# An antibody Fv against an Actinomadura SgcJ/EcaC family oxidoreductase

The target is an SgcJ/EcaC family oxidoreductase from Actinomadura: MTDNETAVRDLFDQLCTAWADGDAEAFAALYADDATSISPMAFASGRDAVRDRMAGAFAGPFKGTRLHDEFHSVRFPSPTTALVTVRSVALRPGEEPASASGWLHATWVLGTDGDGWKVHAFHGCPEA

The starting Fv, with heavy (H:) and light (L:) chains each numbered sequentially: VH: EVQLVESGGGLVQPKGSLKLSCAASGFDFSSYIMNWVRQAPGKGLEWVARIKTEANDYVTYYADSVKDRFTISRDDSQSMLYLQMNNLKTEDTAMYYCVRGSFFYWGQGTSVTVSS VL: DIQMTQSPASLSASVGETVTITCRASGNIRSRLAWFQQKQGKSPQLLVYNAANLADGVPSRFSGSGSGTQYSLKINSLQPEDFGSYYCQHNYNNRWTFGGGTKLEIK

Co-folded model of the target and the binder:
Amino acid sequence: MTDNETAVRDLFDQLCTAWADGDAEAFAALYADDATSISPMAFASGRDAVRDRMAGAFAGPFKGTRLHDEFHSVRFPSPTTALVTVRSVALRPGEEPASASGWLHATWVLGTDGDGWKVHAFHGCPEA
Amino acid sequence: EVQLVESGGGLVQPKGSLKLSCAASGFDFSSYIMNWVRQAPGKGLEWVARIKTEANDYVTYYADSVKDRFTISRDDSQSMLYLQMNNLKTEDTAMYYCVRGSFFYWGQGTSVTVSS
Amino acid sequence: DIQMTQSPASLSASVGETVTITCRASGNIRSRLAWFQQKQGKSPQLLVYNAANLADGVPSRFSGSGSGTQYSLKINSLQPEDFGSYYCQHNYNNRWTFGGGTKLEIK
């Protein structure tokens, strides 16, 4: 595993930890200031919009959940850009991935310009 | 503008008690995990306590050095964070900082001196 | 608890020099590491979070790196305002610990 691939996977671990903590500030801090997030529920433009959206979600539908990611691929179209495709689900307490519903397929666009890796775009699509 | 203002510090004798307060403004306080961090004079930083939000049932965590003596609490309706310090020791002498979430905003601190 | 061993404890350097401060964690912290700068008489200020992400407003001469148990803060081309104390901190779990600090002094 390359240094860049390790950094990208650690970023996903950091996203999962912030989710489990219900920590919208820490979650959004992993996004670039001008990042976009597209999901079936909403379009969020900018880090502040991501923070506000996730704060609401952690107080409501995602309360008490943990994020589970299954990686399809991690690719580097350039030394400063990563494309990550995952299959993800929010697990309720005690729930196992094998019996969970509400899976998404997602593409994450990550970037770095010497200030660490950050999310520049997220796009999630419900699994049929 | 995010602001965190600590108060309630002072001089206290060993085995005494103090309650620190942190008044928060400029953000939705109820949505943020809060911490206390301290720094003894001339020494490094030490994490003291953490309290999560309603989303995590207000679960608390404490450094071993203060466990069972200190209690962190919050009042989301008043945007206040608290630290009740009981059975104080000289080694609790420090500047105490209120810290929002994952370390992005620190208050200015309130000084606690525990001395005979 | 995870222990953070920070080195060096003190460092003298001249303006324009490049310096590196290191932190070693007693267990894998998965890049959940922050760096803080503290000037005399002031609150700590965040420089780097998640090992390599610069906080808003931090000059690009600061950079963080590392993974697993080994992490570094590098300051290129030191400026007069960079002298002070530096701390690493893991936030891998709900029980934070800080490194012992590095006092960076002008030579």

All structures and effects on binding here are computed, and none has been tested by experiment.

## The light chain's first and second CDRs

Step 1. With the replacement L:S31T, the Fv is predicted to bind less strongly. L:S31 packs against and hydrogen-bonds to the target's D10, while its backbone bonds to Q14. Threonine keeps the hydroxyl, but its extra methyl may crowd this helix. The variant has no reliable pose to confirm that.

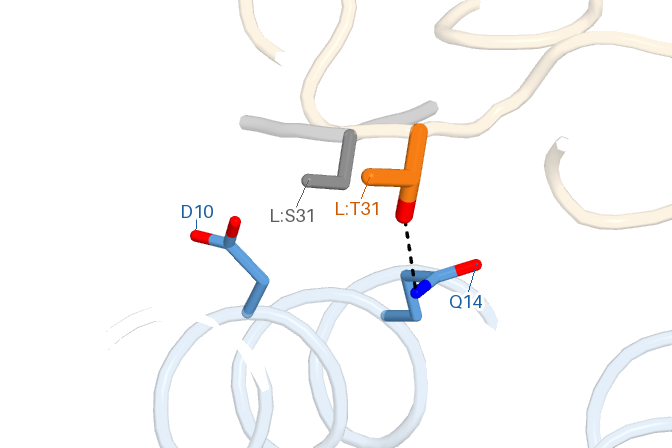
L:S31T beside target D10 and Q14, with the old side chain gray, the new one orange and the target's residues blue. The close-ups each come from a single predicted structure, whose polar contacts are dashed; some don't hold up in repeat predictions, and the text doesn't count them.

Step 2. The next replacement is L:S31I, and the predicted outcome is a decline. Isoleucine branches like threonine and has no hydroxyl to offer target D10. Its placement is also uncertain, but both results suggest little room for branching.

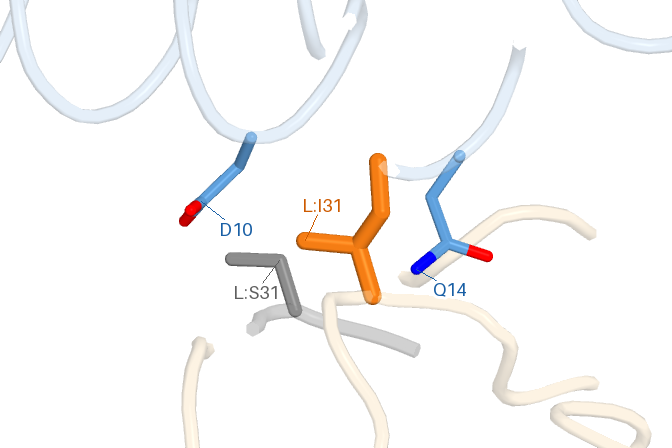
L:S31I beside target D10 and Q14.

Step 3. According to the prediction, L:N53H makes the binder worse at holding the target. L:N53 rests against the target's loop residue G116. A rigid imidazole may fit there poorly, although the model cannot place the variant with confidence.

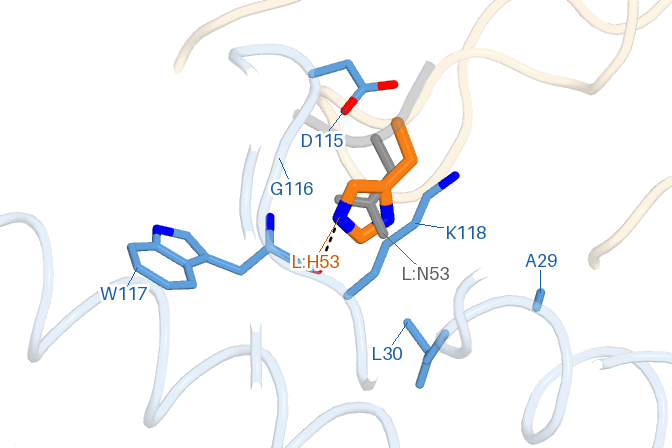
L:N53H near target D115, G116, W117 and K118.

## The third CDRs and their surroundings

Step 4. With H:Y32R, H:F104Q, L:S31Y and L:A52P, predicted binding deteriorates relative to the incumbent, the best design so far. H:Y32 packs on target E25 and R51, so arginine would bring like charges together. L:A52 makes a backbone hydrogen bond with target G116 that proline could disturb. L:Y31 adds bulk by target D10, while H:F104 has no steady contact to lose. No dependable pose emerges, and the blame cannot be divided.

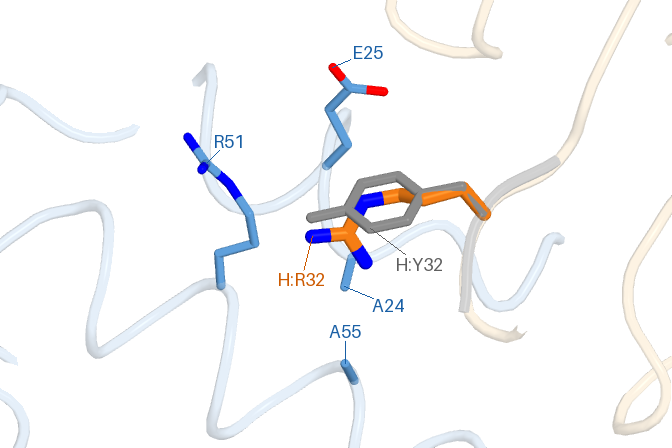
H:Y32R laid onto the incumbent's pose, near target E25 and R51.

Step 5. For L:N91Y, the computed verdict is a loss. This CDR-L3 asparagine has no steady contact with the target and the variant's pose is unresolved, so contacts do not explain the result.

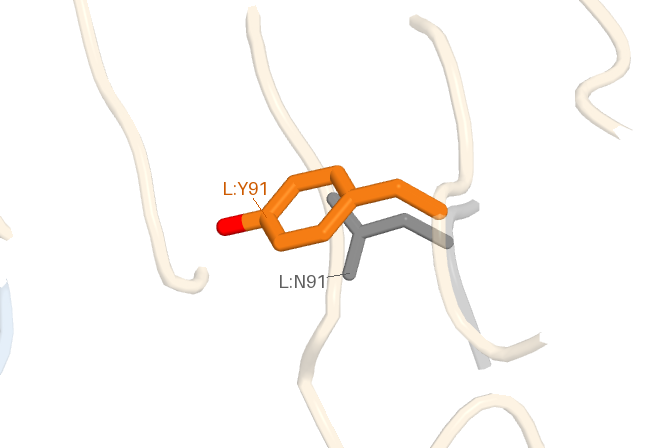
L:N91Y, with no target residue close enough to draw.

Step 6. Given H:D57L, H:S102L, L:R30K and L:Y49E, the Fv is expected to bind more weakly. Leucine cannot reproduce the side-chain hydrogen bond from H:S102 to target D23, and lysine shortens L:R30, which forms salt bridges with target D10 and D13. H:D57 only grazes target K63, as the framework residue L:Y49 does A29 and K118. Without a trustworthy pose, any of these replacements could be responsible.

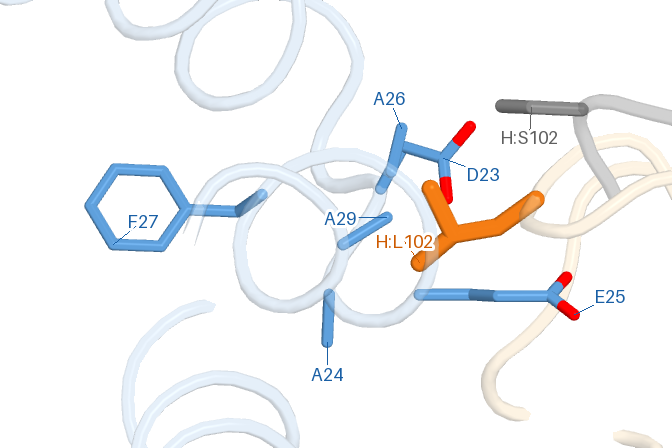
H:S102L laid onto the incumbent's pose, near target D23, E25 and A26.

## The heavy chain's second CDR and other loops

Step 7. The replacement is H:N56K, and the modeled result is a decline. H:N56 hydrogen-bonds to the backbone of target A20. A long, charged lysine may replace that neutral amide poorly, though its position is uncertain.

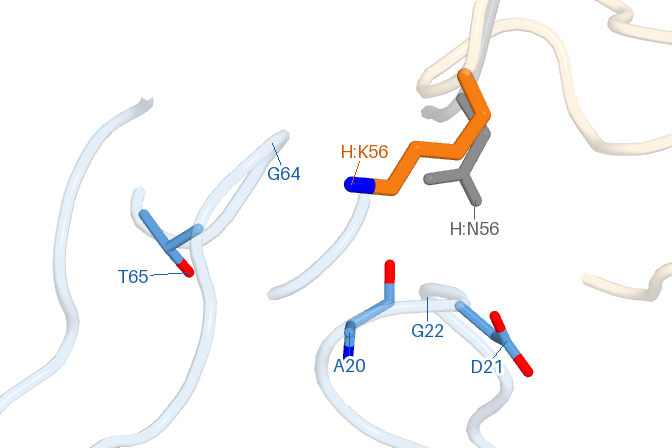
H:N56K laid onto the incumbent's pose, near target A20, D21 and G22.

Step 8. The prediction has H:I33L, H:A55L, H:G101R and L:S31G together weakening the binder's hold. H:I33 packs on target D21 and D23, and H:A55 lightly brushes F58, K63 and G64. Leucine reshapes the former and enlarges the latter. Arginine adds bulk at H:G101, which has no steady contact, and L:G31 lacks a hydroxyl for target D10. The variant has no convincing pose to separate these possibilities.

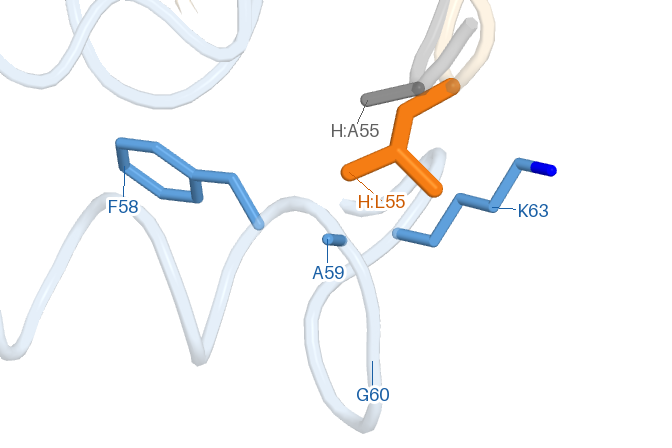
H:A55L laid onto the incumbent's pose, near target F58, A59 and K63.

Step 9. Under H:Y32A, H:T53K, L:A52N and L:N53L, computed binding falls below the incumbent's. Alanine removes the ring that lies on target E25 and R51, and both light-chain replacements alter the stretch facing target G116. H:T53 has no steady contact. The pose is again uncertain, and no replacement is isolated.

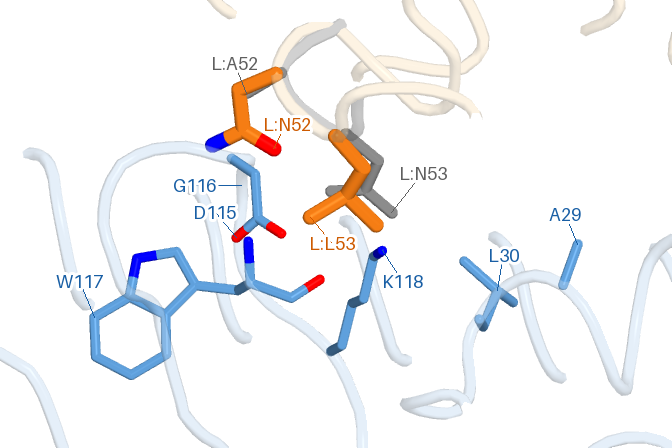
L:N53L and L:A52N laid onto the incumbent's pose, near target D115, G116 and K118.

Step 10. For H:A55S, L:R30K and L:N94G, the predicted verdict is a gain, and this variant becomes the incumbent. L:K30 keeps the backbone bond to target Q14 but loses arginine's salt bridges to D10 and D13, and L:R32 stops packing on Q14. H:S55 only skims target F58, A59 and K63, and L:94 makes no steady contact either way. The contacts do not explain the gain, but those salt bridges appear dispensable.

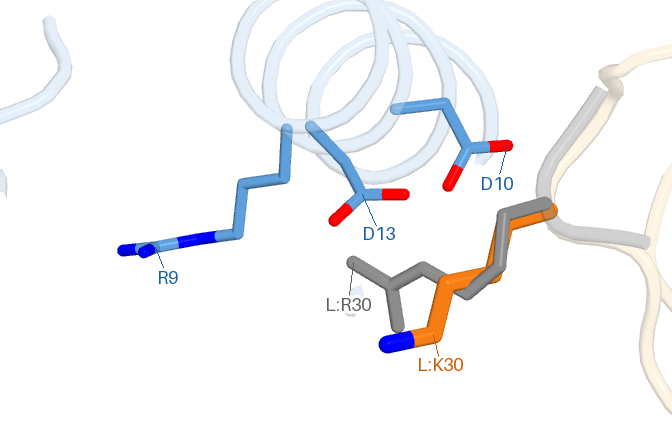
L:R30K near target R9, D10 and D13.

Step 11. Reverted by H:S55A, the Fv is predicted to bind about as strongly, so the incumbent keeps serine. Alanine packs on target F58, which serine only skims, while L:R32 loses its hydrogen bond to target T17. These changes may offset each other.

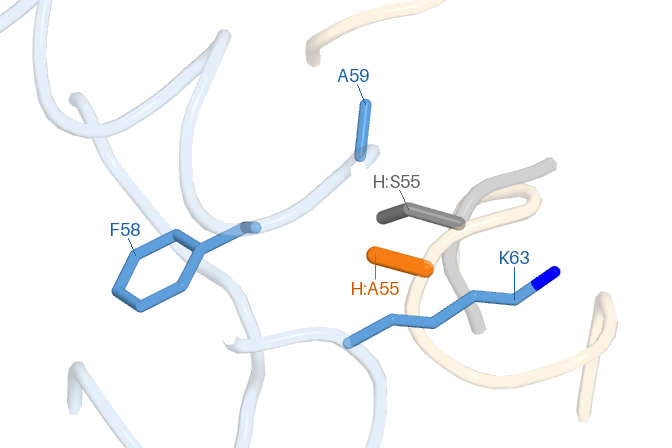
H:S55A near target F58, A59 and K63.

Step 12. The replacement is H:N56Q, and the predicted outcome is an improvement that is carried forward. In the incumbent, H:N56 bonds to the backbone of target D21, whereas the longer glutamine reaches that of F58. H:K52 gains a bond to the D21 backbone, the backbone of H:S31 bonds to target R51, and L:K30 packs on target D13, although L:R32 loses its bond to T17. Given the lysine result, extra reach seems useful when the tip remains a neutral amide.

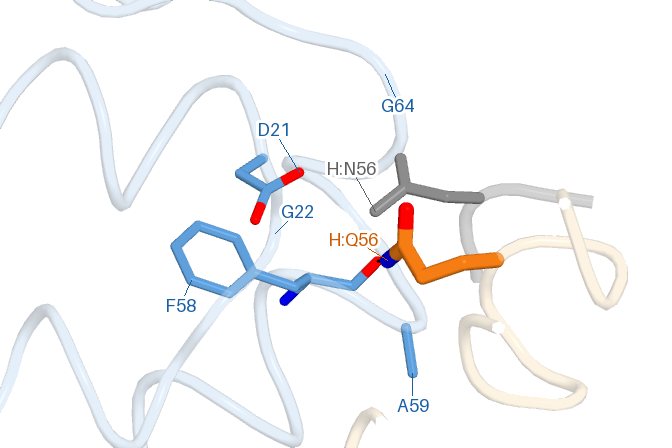
H:N56Q near target D21, G22, F58 and A59.

## Contacts across both chains

Step 13. According to the prediction, L:S31Y makes the binder far worse at holding the target. Serine still sits against target D10 and Q14, where an aromatic ring probably cannot fit. No credible pose results, but tyrosine alone is enough to do harm in this background.

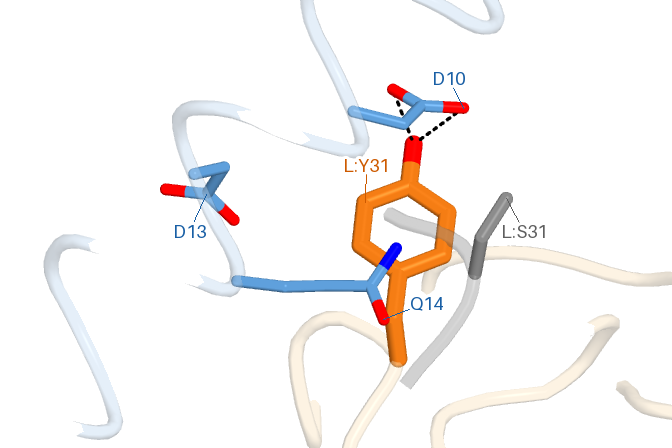
L:S31Y near target D10, D13 and Q14.

Step 14. With H:S31F, H:S55T, H:S102N and L:L54I, predicted binding drops far below the incumbent's. H:S31 hydrogen-bonds to target R51, which phenylalanine's side chain cannot do. H:S55 now packs on target A59 and bonds through its backbone to K63, H:S102 bonds through its backbone to target E25, and L:L54 packs on target D115. Added bulk or shifted branching could disturb any of these, but the pose is too uncertain to say which.

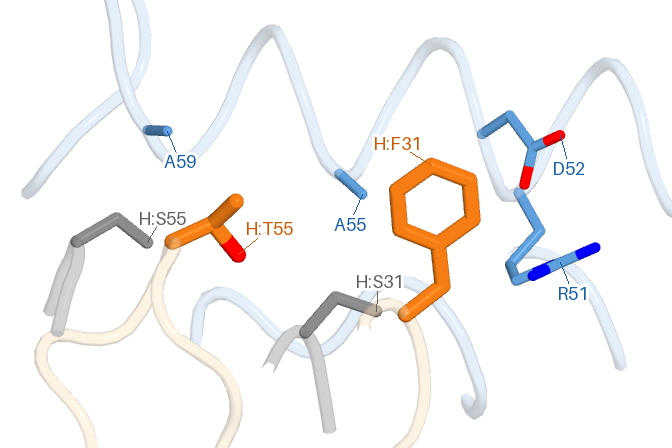
H:S55T and H:S31F near target R51, A55 and A59.

Step 15. For H:S31D, H:D57E and L:S31P, the computed verdict is a large loss. Aspartate might seem suited to target R51, and glutamate keeps the charge with which H:D57 now pairs with target K63, but both change the geometry. Proline removes the hydroxyl facing target D10 and the backbone NH, endangering the bond to Q14. It is a plausible culprit, though neither isolated nor reliably placed.

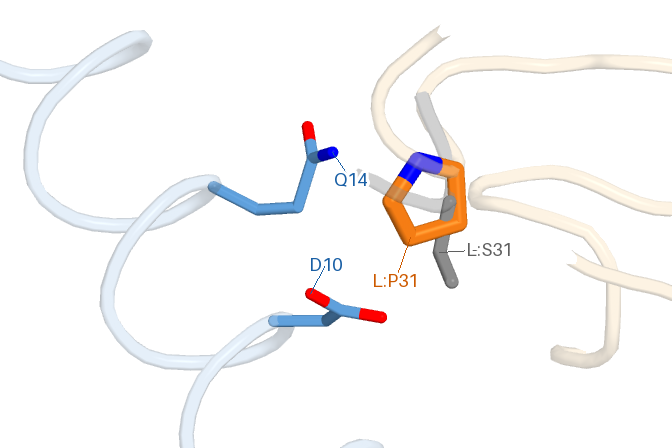
L:S31P beside target D10 and Q14.

Step 16. If H:S55A is made again, now beside H:Q56, the Fv is predicted to bind more strongly, and it becomes the incumbent. Alanine keeps the packing on target A59 without the backbone bond to K63. H:Q56 trades its bond to target F58 for packing on G22. A methyl plausibly suits this nonpolar patch, and the contrast with step 11 suggests that its value depends on its neighbor.

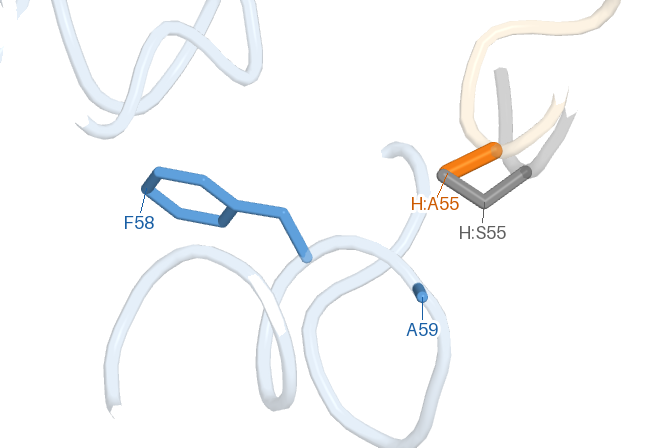
H:S55A near target F58 and A59.

Step 17. The replacements are H:T53P, L:N53L, L:G94N and L:W96L; the predicted outcome is an improvement, and all are kept. L:L53 packs on target G116 as well as K118, where asparagine now meets only K118. The restored L:N94 hydrogen-bonds to target D21. H:53 and L:96 have no steady contact before or after. Meanwhile H:R50 loses a salt bridge to target D23, and L:K30 lets go of D13 and Q14. The new contacts may outweigh those losses, but credit belongs to the set, especially as L:N53L also features in step 9's decline.

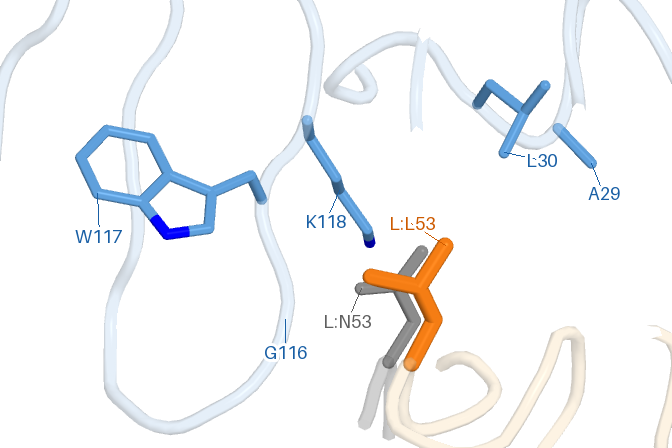
L:N53L near target G116, W117 and K118.

## What the target asks of a binder

The best design comes from step 17. It has a confidently modeled interface, is predicted to bind far better than the start, and differs from it by H:T53P, H:N56Q, L:R30K, L:N53L and L:W96L.

Its sequence is: VH: EVQLVESGGGLVQPKGSLKLSCAASGFDFSSYIMNWVRQAPGKGLEWVARIKPEAQDYVTYYADSVKDRFTISRDDSQSMLYLQMNNLKTEDTAMYYCVRGSFFYWGQGTSVTVSS VL: DIQMTQSPASLSASVGETVTITCRASGNIKSRLAWFQQKQGKSPQLLVYNAALLADGVPSRFSGSGSGTQYSLKINSLQPEDFGSYYCQHNYNNRLTFGGGTKLEIK

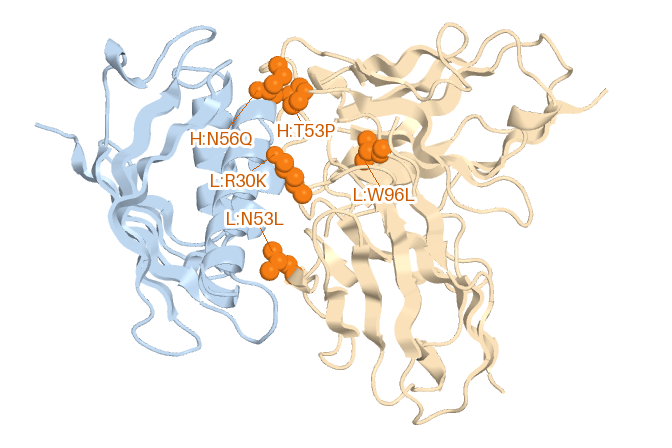
The whole final complex, with the target pale blue, the binder pale orange and side chains that differ from the start as orange spheres.

The predictions favor complementary charges: H:K52 and H:R100 against target D21 and E25, and H:D57 and L:D56 against target K63 and R47. Neutral polar groups add hydrogen bonds, from H:S31 and H:Y32 to target R51, L:N50 to Q14, and L:N94 to D21. Packing comes from H:I33 on target D23, H:Y32 and H:S102 on E25, H:F104 and L:Y49 on A29, and L:R32 on T17. Most of these positions are never varied alone, so their roles are inferred from the model.

Single replacements give firmer guidance. The predictions favor glutamine at H:56, by target G22, with a small alanine beside it on A59. Leucine at L:53 appears to suit target G116 and K118, although that evidence comes from a combination. They disfavor lysine at H:56, histidine at L:53 and tyrosine at L:91. Above all, they favor keeping serine at L:31: it makes no steady contact in the final model, yet every variant that replaces it, particularly with a branched or bulky residue, is predicted to bind worse.